# Refining a minibinder against a SET domain-containing protein

The target is a SET domain-containing protein from unclassified Alphaproteobacteria. Its site spreads across loops, strands and helical segments, mixing charged side chains with nonpolar patches.

Target sequence: MSEVFRKACNQNEACVPLDWGVRTQKAVPGSSPGRGRGLFAGGHIARGEIVDRACTVFISAEQAKALDAMQPLGDFYFEHPRAKEEGLMVLGMASLCNHADQPNAHVRFVDGGPCGWVAELYALDDIPAGAEITYKYRCALWFQEVK

The starting binder has 72 residues: GISQRPNESFEEFLERVEKFAEENDSFSIDAKDGEDIYYDKDGNEIVIEIPDEQEDAYLDFLKRIPPITRKR

Every structure and outcome here is a computational prediction, with no experiment to confirm it. Each candidate makes swaps in the best binder so far, called the incumbent, and is compared with it.

## Candidate 1

Ile68→Glu and Arg72→Val alter the binder's tail. Ile68 grazes target Glu79 and Arg138, while Arg72 hydrogen-bonds to the backbone of target Asp68. Predicted binding trails that of the incumbent, and no reliable pose emerges. A more negative tail may suit these acidic neighbours poorly.

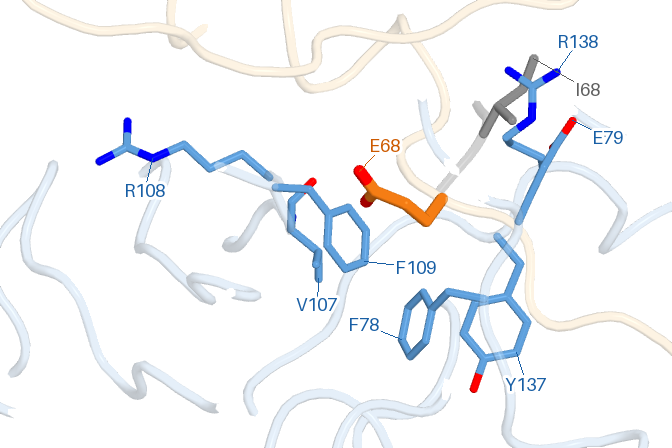
Ile68→Glu near target Glu79 and Arg138, with the old side chain gray, the new one orange and target residues blue. Only one of the repeated predictions is pictured each time, with dashes for its possible hydrogen bonds; the text counts only contacts that most of the models share.

## Candidate 2

Phe27→Leu shrinks a loop residue resting on target Glu79 and Pro81, and Ile65→Glu charges one that brushes target His106. Predicted affinity declines. The binder's placement is uncertain, so contacts cannot explain why.

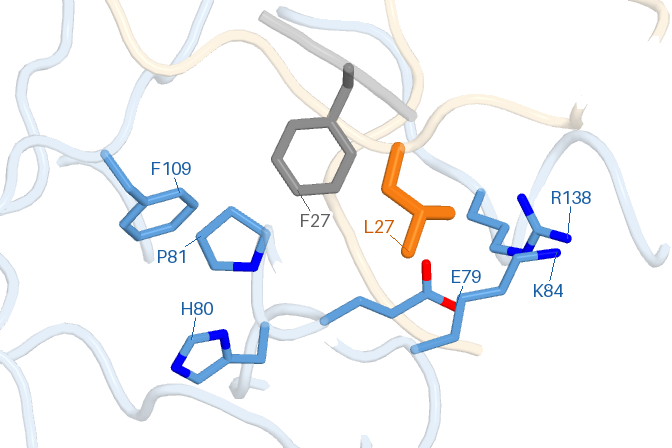
Phe27→Leu beside target Glu79, His80 and Pro81.

## Candidate 3

Asp30→Tyr changes a strand residue whose backbone pairs with target Phe109. Lys71→Pro changes a tail residue that pairs with target Tyr77 and contacts Glu79 and Lys84. The modelled interface becomes neither appreciably stronger nor weaker, and the incumbent stays.

Tyr30 lies against target Arg108, while Pro71, lacking an amide hydrogen, only skims target Arg138. Both backbone pairings disappear, perhaps offset by gains such as a salt bridge from binder Arg70 to target Asp68.

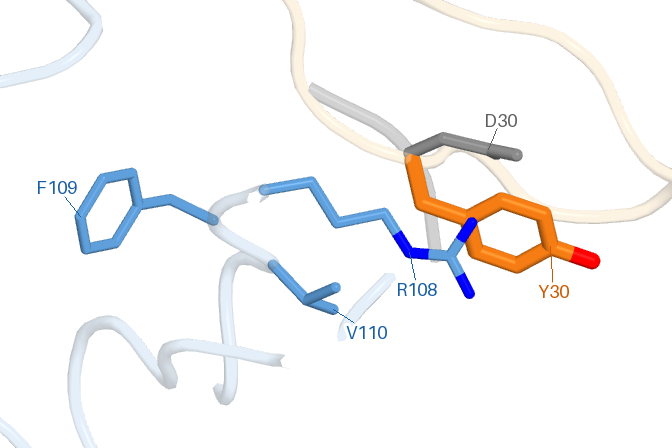
Asp30→Tyr beside target Arg108, Phe109 and Val110.

## Candidate 4

Tyr39→His replaces a strand residue that covers target Pro81 and hydrogen-bonds to Arg82. Asp56→Gln neutralizes a helix residue salt-bridged to target Arg47. Per the model, the pair probably lowers affinity. Losing the charge could matter, but there is no dependable structure to check.

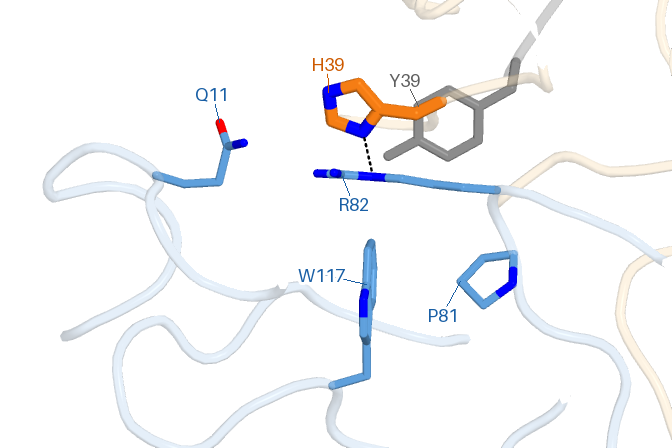
Tyr39→His near target Pro81, Arg82 and Trp117.

## Candidate 5

Lys63→Leu removes a helix lysine that leans on target Leu124 and forms a salt bridge with Asp125. Ile68→Ser shortens the tail residue near target Glu79. The predicted outcome against the incumbent is a large loss, with no settled pose. The missing salt bridge is one plausible cause.

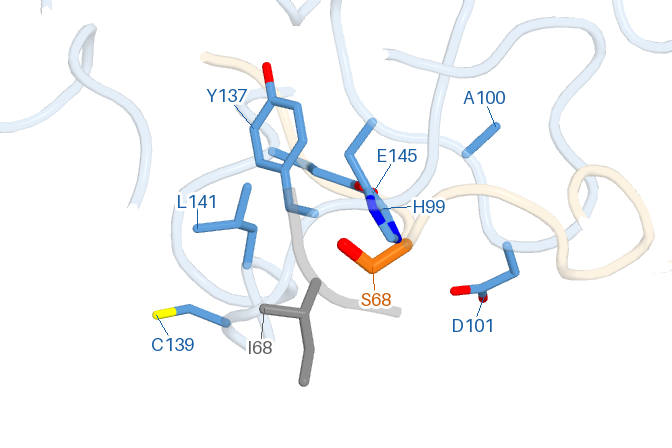
Ile68→Ser, overlaid on the incumbent's pose, with target Tyr137, Cys139 and Leu141.

## Candidate 6

Phe27→His changes the ring on target Glu79 and Pro81, and Leu59→Gln changes a helix residue nestled against target Arg47 and Leu124. The pair is likely a major setback for computed binding. The pose is unresolved, though making nonpolar contacts polar may weaken packing.

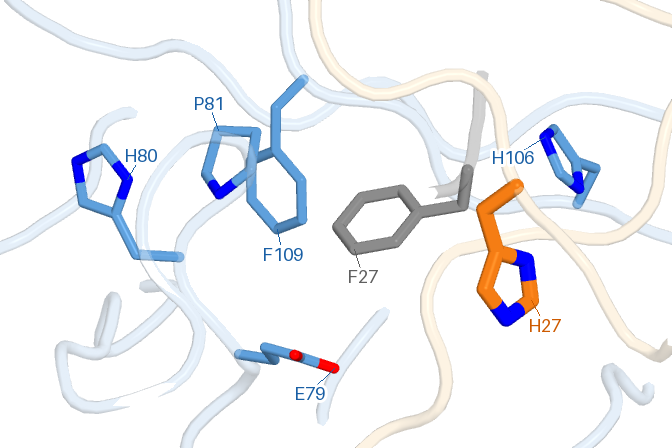
Phe27→His near target Glu79, Pro81 and Phe109.

## Candidate 7

Lys63→Tyr replaces the partner of target Asp125, and Pro67→His replaces a loop residue touching target Lys136. Predicted binding falls far behind the incumbent's. Without a trustworthy pose, lost charge pairing and a looser loop remain conjectures.

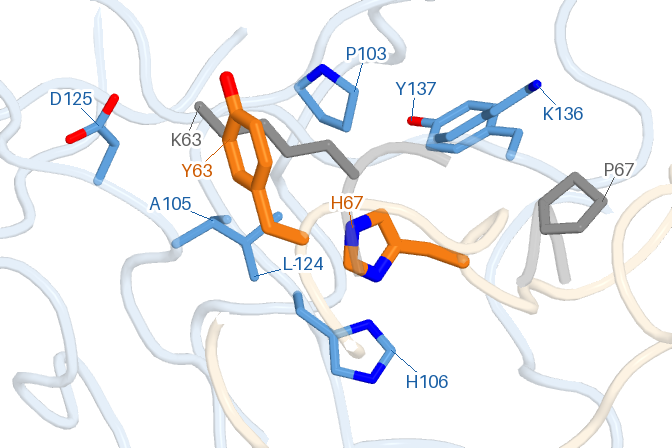
Lys63→Tyr and Pro67→His with target His106, Leu124, Asp125 and Lys136.

## Candidate 8

Leu59→Lys alters the contact with target Arg47 and Leu124, while Pro66→Arg alters a faint loop contact with target His106. Expected affinity declines sharply, and the model cannot place the binder securely. Lysine may both pack less well than leucine and repel target Arg47.

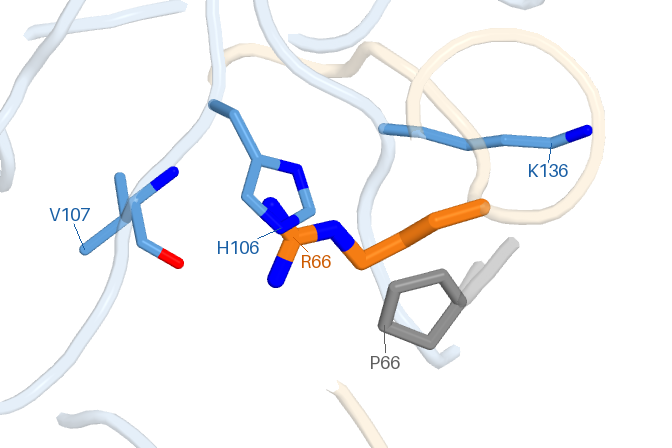
Pro66→Arg, overlaid on the incumbent's pose, with target His106, Val107 and Lys136.

## Candidate 9

Leu62→Pro changes a helix residue lying on target His106 and Leu124, and Arg72→Lys changes the terminal contact with target Asp68. The modelled interface becomes much weaker, with no clear arrangement. Proline may disrupt the helix, although its effect is not isolated.

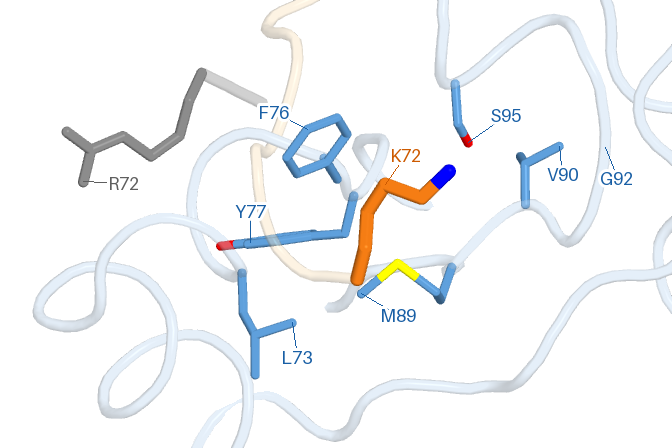
Arg72→Lys, overlaid on the incumbent's pose, with target Phe76, Tyr77 and Ser95.

## Candidate 10

Tyr39→Glu replaces the ring on target Pro81 and Arg82, and Leu59→Ser shortens the side chain on target Arg47 and Leu124. Per the model, these swaps probably lower affinity. The pose is doubtful, but the result fits a preference for nonpolar bulk at binder position 59.

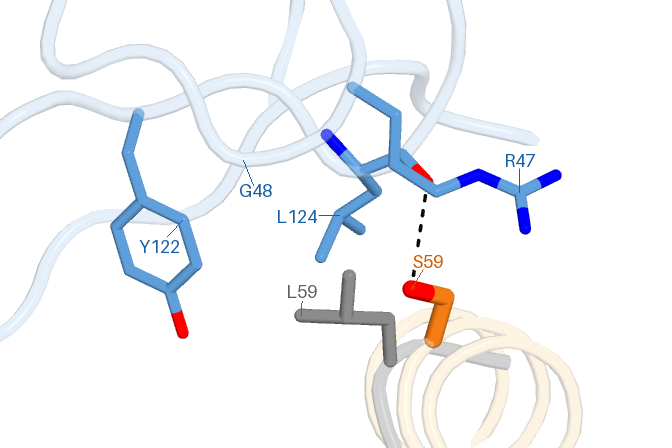
Leu59→Ser near target Arg47, Tyr122 and Leu124.

## Candidate 11

Asp30→Tyr and Asp56→Gln now come together, replacing the partners of target Phe109 and Arg47 respectively. The predicted outcome is a loss, without a reliable pose. Since candidate 3 tolerates Tyr30, suspicion falls on Gln56, which cannot form a salt bridge.

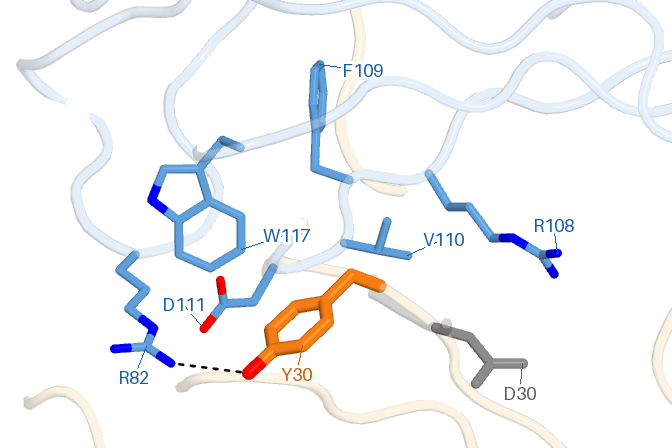
Asp30→Tyr with target Arg108, Phe109, Val110 and Trp117.

## Candidate 12

Asp30→Tyr, at the backbone contact with target Phe109, joins Pro67→Arg, at the contact with target Lys136. For predicted binding, this is likely a wash, so the starting design remains the incumbent.

Tyr30 meets target Val110 and Arg67 hydrogen-bonds to target His106. Binder Thr69 gains a hydrogen bond to target Glu79 as binder Phe27 leaves it. These exchanges may roughly cancel.

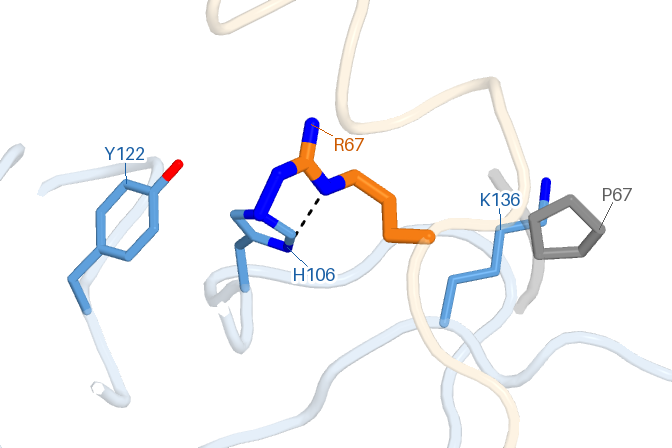
Pro67→Arg, with the old binder overlaid on the new pose, near target His106 and Lys136.

## Candidate 13

Asp30→Ala trims the residue paired with target Phe109, and Ile68→Arg lengthens the one grazing target Glu79 and Arg138. Predicted binding surpasses that of the incumbent, and both swaps are kept.

The pose shifts. Ala30 settles against target Pro81 and Trp117, and binder Ala31 takes over the pairing with target Phe109. Arg68 forms a backbone hydrogen bond and a salt bridge with target Glu79, despite the like charge of target Arg138 nearby. Binder Phe27 is left without steady contact. Either the repositioned strand or the new tail attachment could account for the gain.

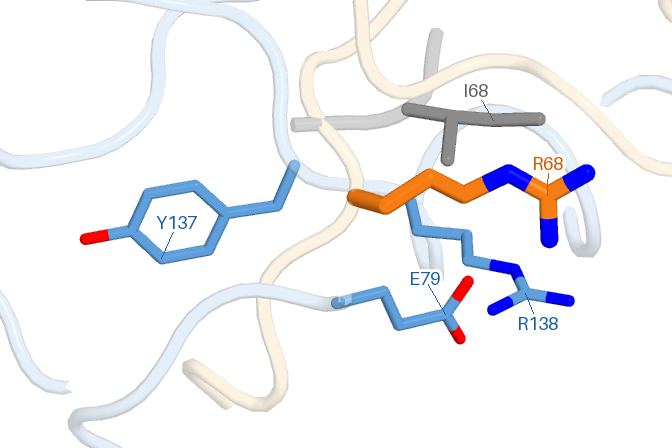
Ile68→Arg with target Glu79, Tyr137 and Arg138.

## Candidate 14

Ser26→Gln and Phe27→Met change loop residues that have no consistent target contact in the incumbent. Predicted affinity improves, and both swaps carry forward.

Met27 lies along target Pro81, Arg82, Ala83 and Lys84, whereas Gln26 hardly reaches target Glu79. Flexible methionine may follow this loop better than a rigid ring, though the swaps are not tested separately.

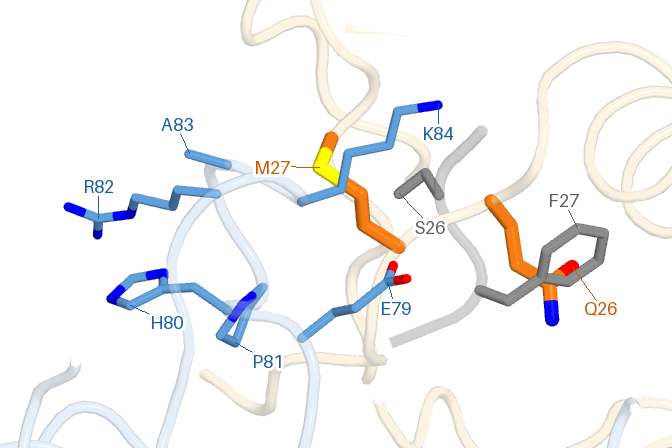
Phe27→Met and Ser26→Gln beside the target loop from Glu79 to Lys84.

## Candidate 15

Asp40→Leu changes a strand residue with no lasting target contact, and Arg68→His replaces the salt-bridge partner of target Glu79. The modelled interface becomes much weaker, so neither is kept.

Leu40 stays uninvolved, while His68 only brushes target Glu79, Lys136 and Arg138. Binder Met27 also loses target Pro81 and Arg82. Histidine, shorter and mostly neutral, probably cannot hold the tail as arginine does.

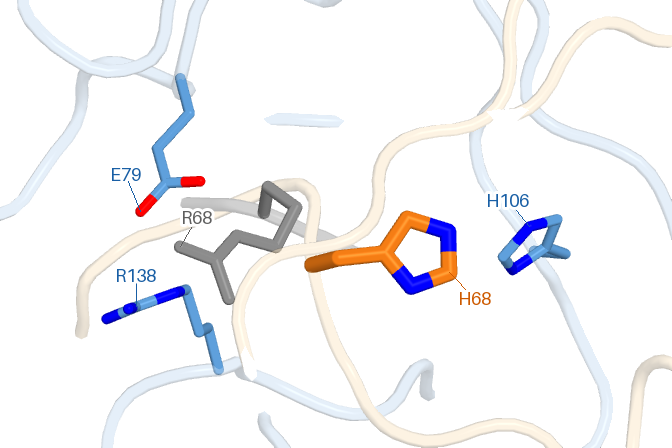
Arg68→His with target Glu79, His106 and Arg138.

## Candidate 16

Asp56→Glu extends the acid paired with target Arg47. Pro67→Lys replaces a ring that now sits against target His106, Val107 and Tyr135. Per the model, the pair probably lowers affinity greatly, and the incumbent stands.

Glu56 still touches target Arg47 but loses the salt bridge, suggesting that length matters as well as charge. Lys67 gives up target Val107 and gains a backbone bond to target Lys136. Binder Met27 loses much of its packing, which may add to the cost.

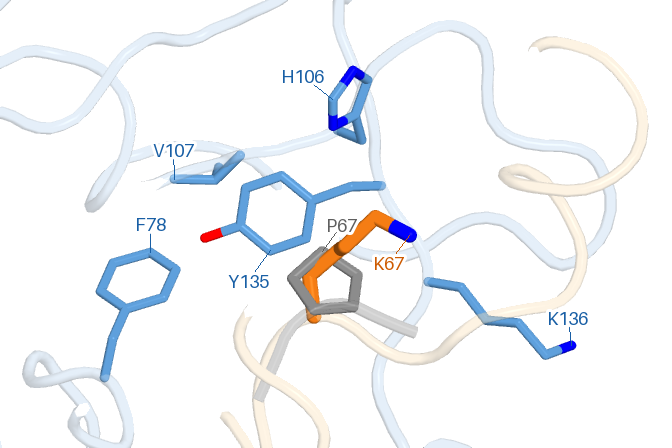
Pro67→Lys with target His106, Val107, Tyr135 and Lys136.

## Candidate 17

Glu55→Arg reverses the charge of a helix residue without steady target contact. Lys71→Phe replaces a tail residue now touching target Asp68, Gly74 and Asp75. The predicted outcome is a gain, and this candidate becomes the incumbent.

Arg55 makes no steady contact either, and Phe71 rests only on target Gly74. Glycine leaves room for a ring to approach the backbone, but the contacts do not clearly explain the gain.

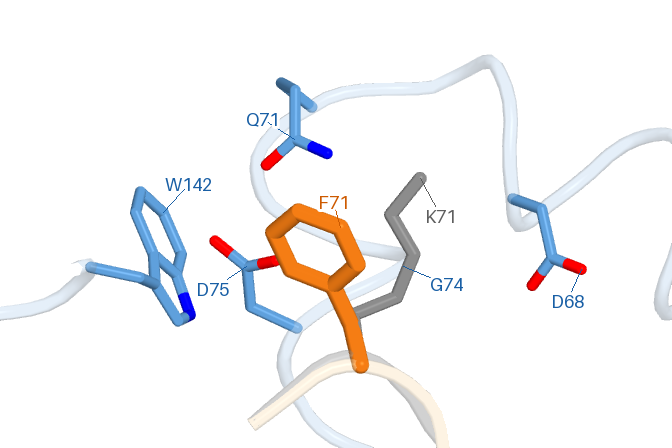
Lys71→Phe near target Asp68, Gly74 and Asp75.

## Candidate 18

Gln26→Lys changes a glancing contact with target Glu79. Ser28→Trp enlarges a loop residue that hydrogen-bonds to the backbone of target Glu79 and fits against Pro81 and Phe109. The pair is likely a setback for predicted binding and is dropped.

Lys26 has no stable partner. Trp28 retains target Pro81 and bonds to the backbone of target His80, but binder Ile29 loses its pairing with target Phe109, and binder Met27 loses some packing. The bulky ring may displace the loop.

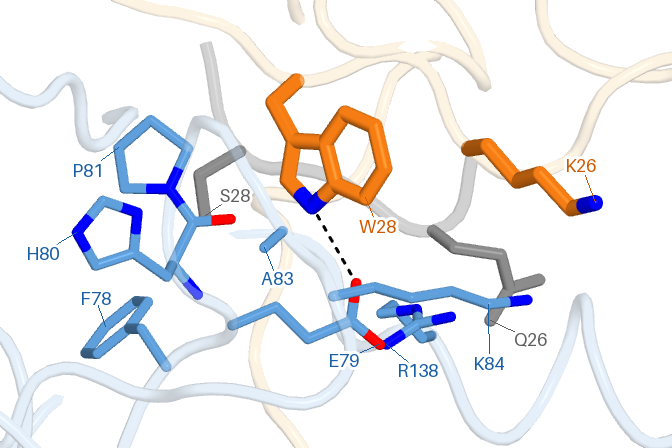
Ser28→Trp and Gln26→Lys near target Glu79, His80 and Pro81.

## The final design

Candidate 17 is the best design overall: GISQRPNESFEEFLERVEKFAEENDQMSIAAKDGEDIYYDKDGNEIVIEIPDEQRDAYLDFLKRIPPRTRFR

It carries Ser26→Gln, Phe27→Met, Asp30→Ala, Glu55→Arg, Ile68→Arg and Lys71→Phe. Its predicted binding is far better than that of the starting design, and its interface is modelled with confidence.

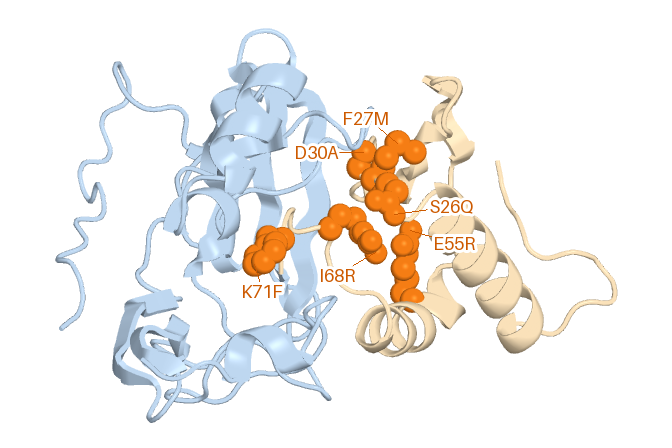
The final complex, with the target pale blue, the binder pale orange and side chains that differ from the start as orange spheres.

## What this target wants from a binder

Because swaps come in pairs, preferences at single positions are inferences. Around target Pro81, Phe109 and Trp117, the predictions favor flexible, nonpolar Met27, small Ser28 and Ala30, and aromatic Tyr39 on the binder. Small side chains here may help binder residues 29 and 31 pair with the backbone of target Phe109.

On the binder's helix, they favor nonpolar Leu59 and Leu62 against target Leu124. Charge pairs flank this patch: binder Asp56 and the unvaried Asp60 meet target Arg47, and binder Lys63 meets target Asp125.

In the tail, they favor Pro67 against target His106, Val107 and Tyr135, long, positive Arg68 beside target Glu79, and possibly aromatic Phe71 over target Gly74. Binder Arg70 and Arg72 extend the interface with hydrogen bonds to target Tyr77 and Tyr137 respectively.

The predictions argue against bulk at binder position 28, replacing Asp56 or Lys63, polar residues at 59, proline at 62, and acidic or shorter polar residues at 68.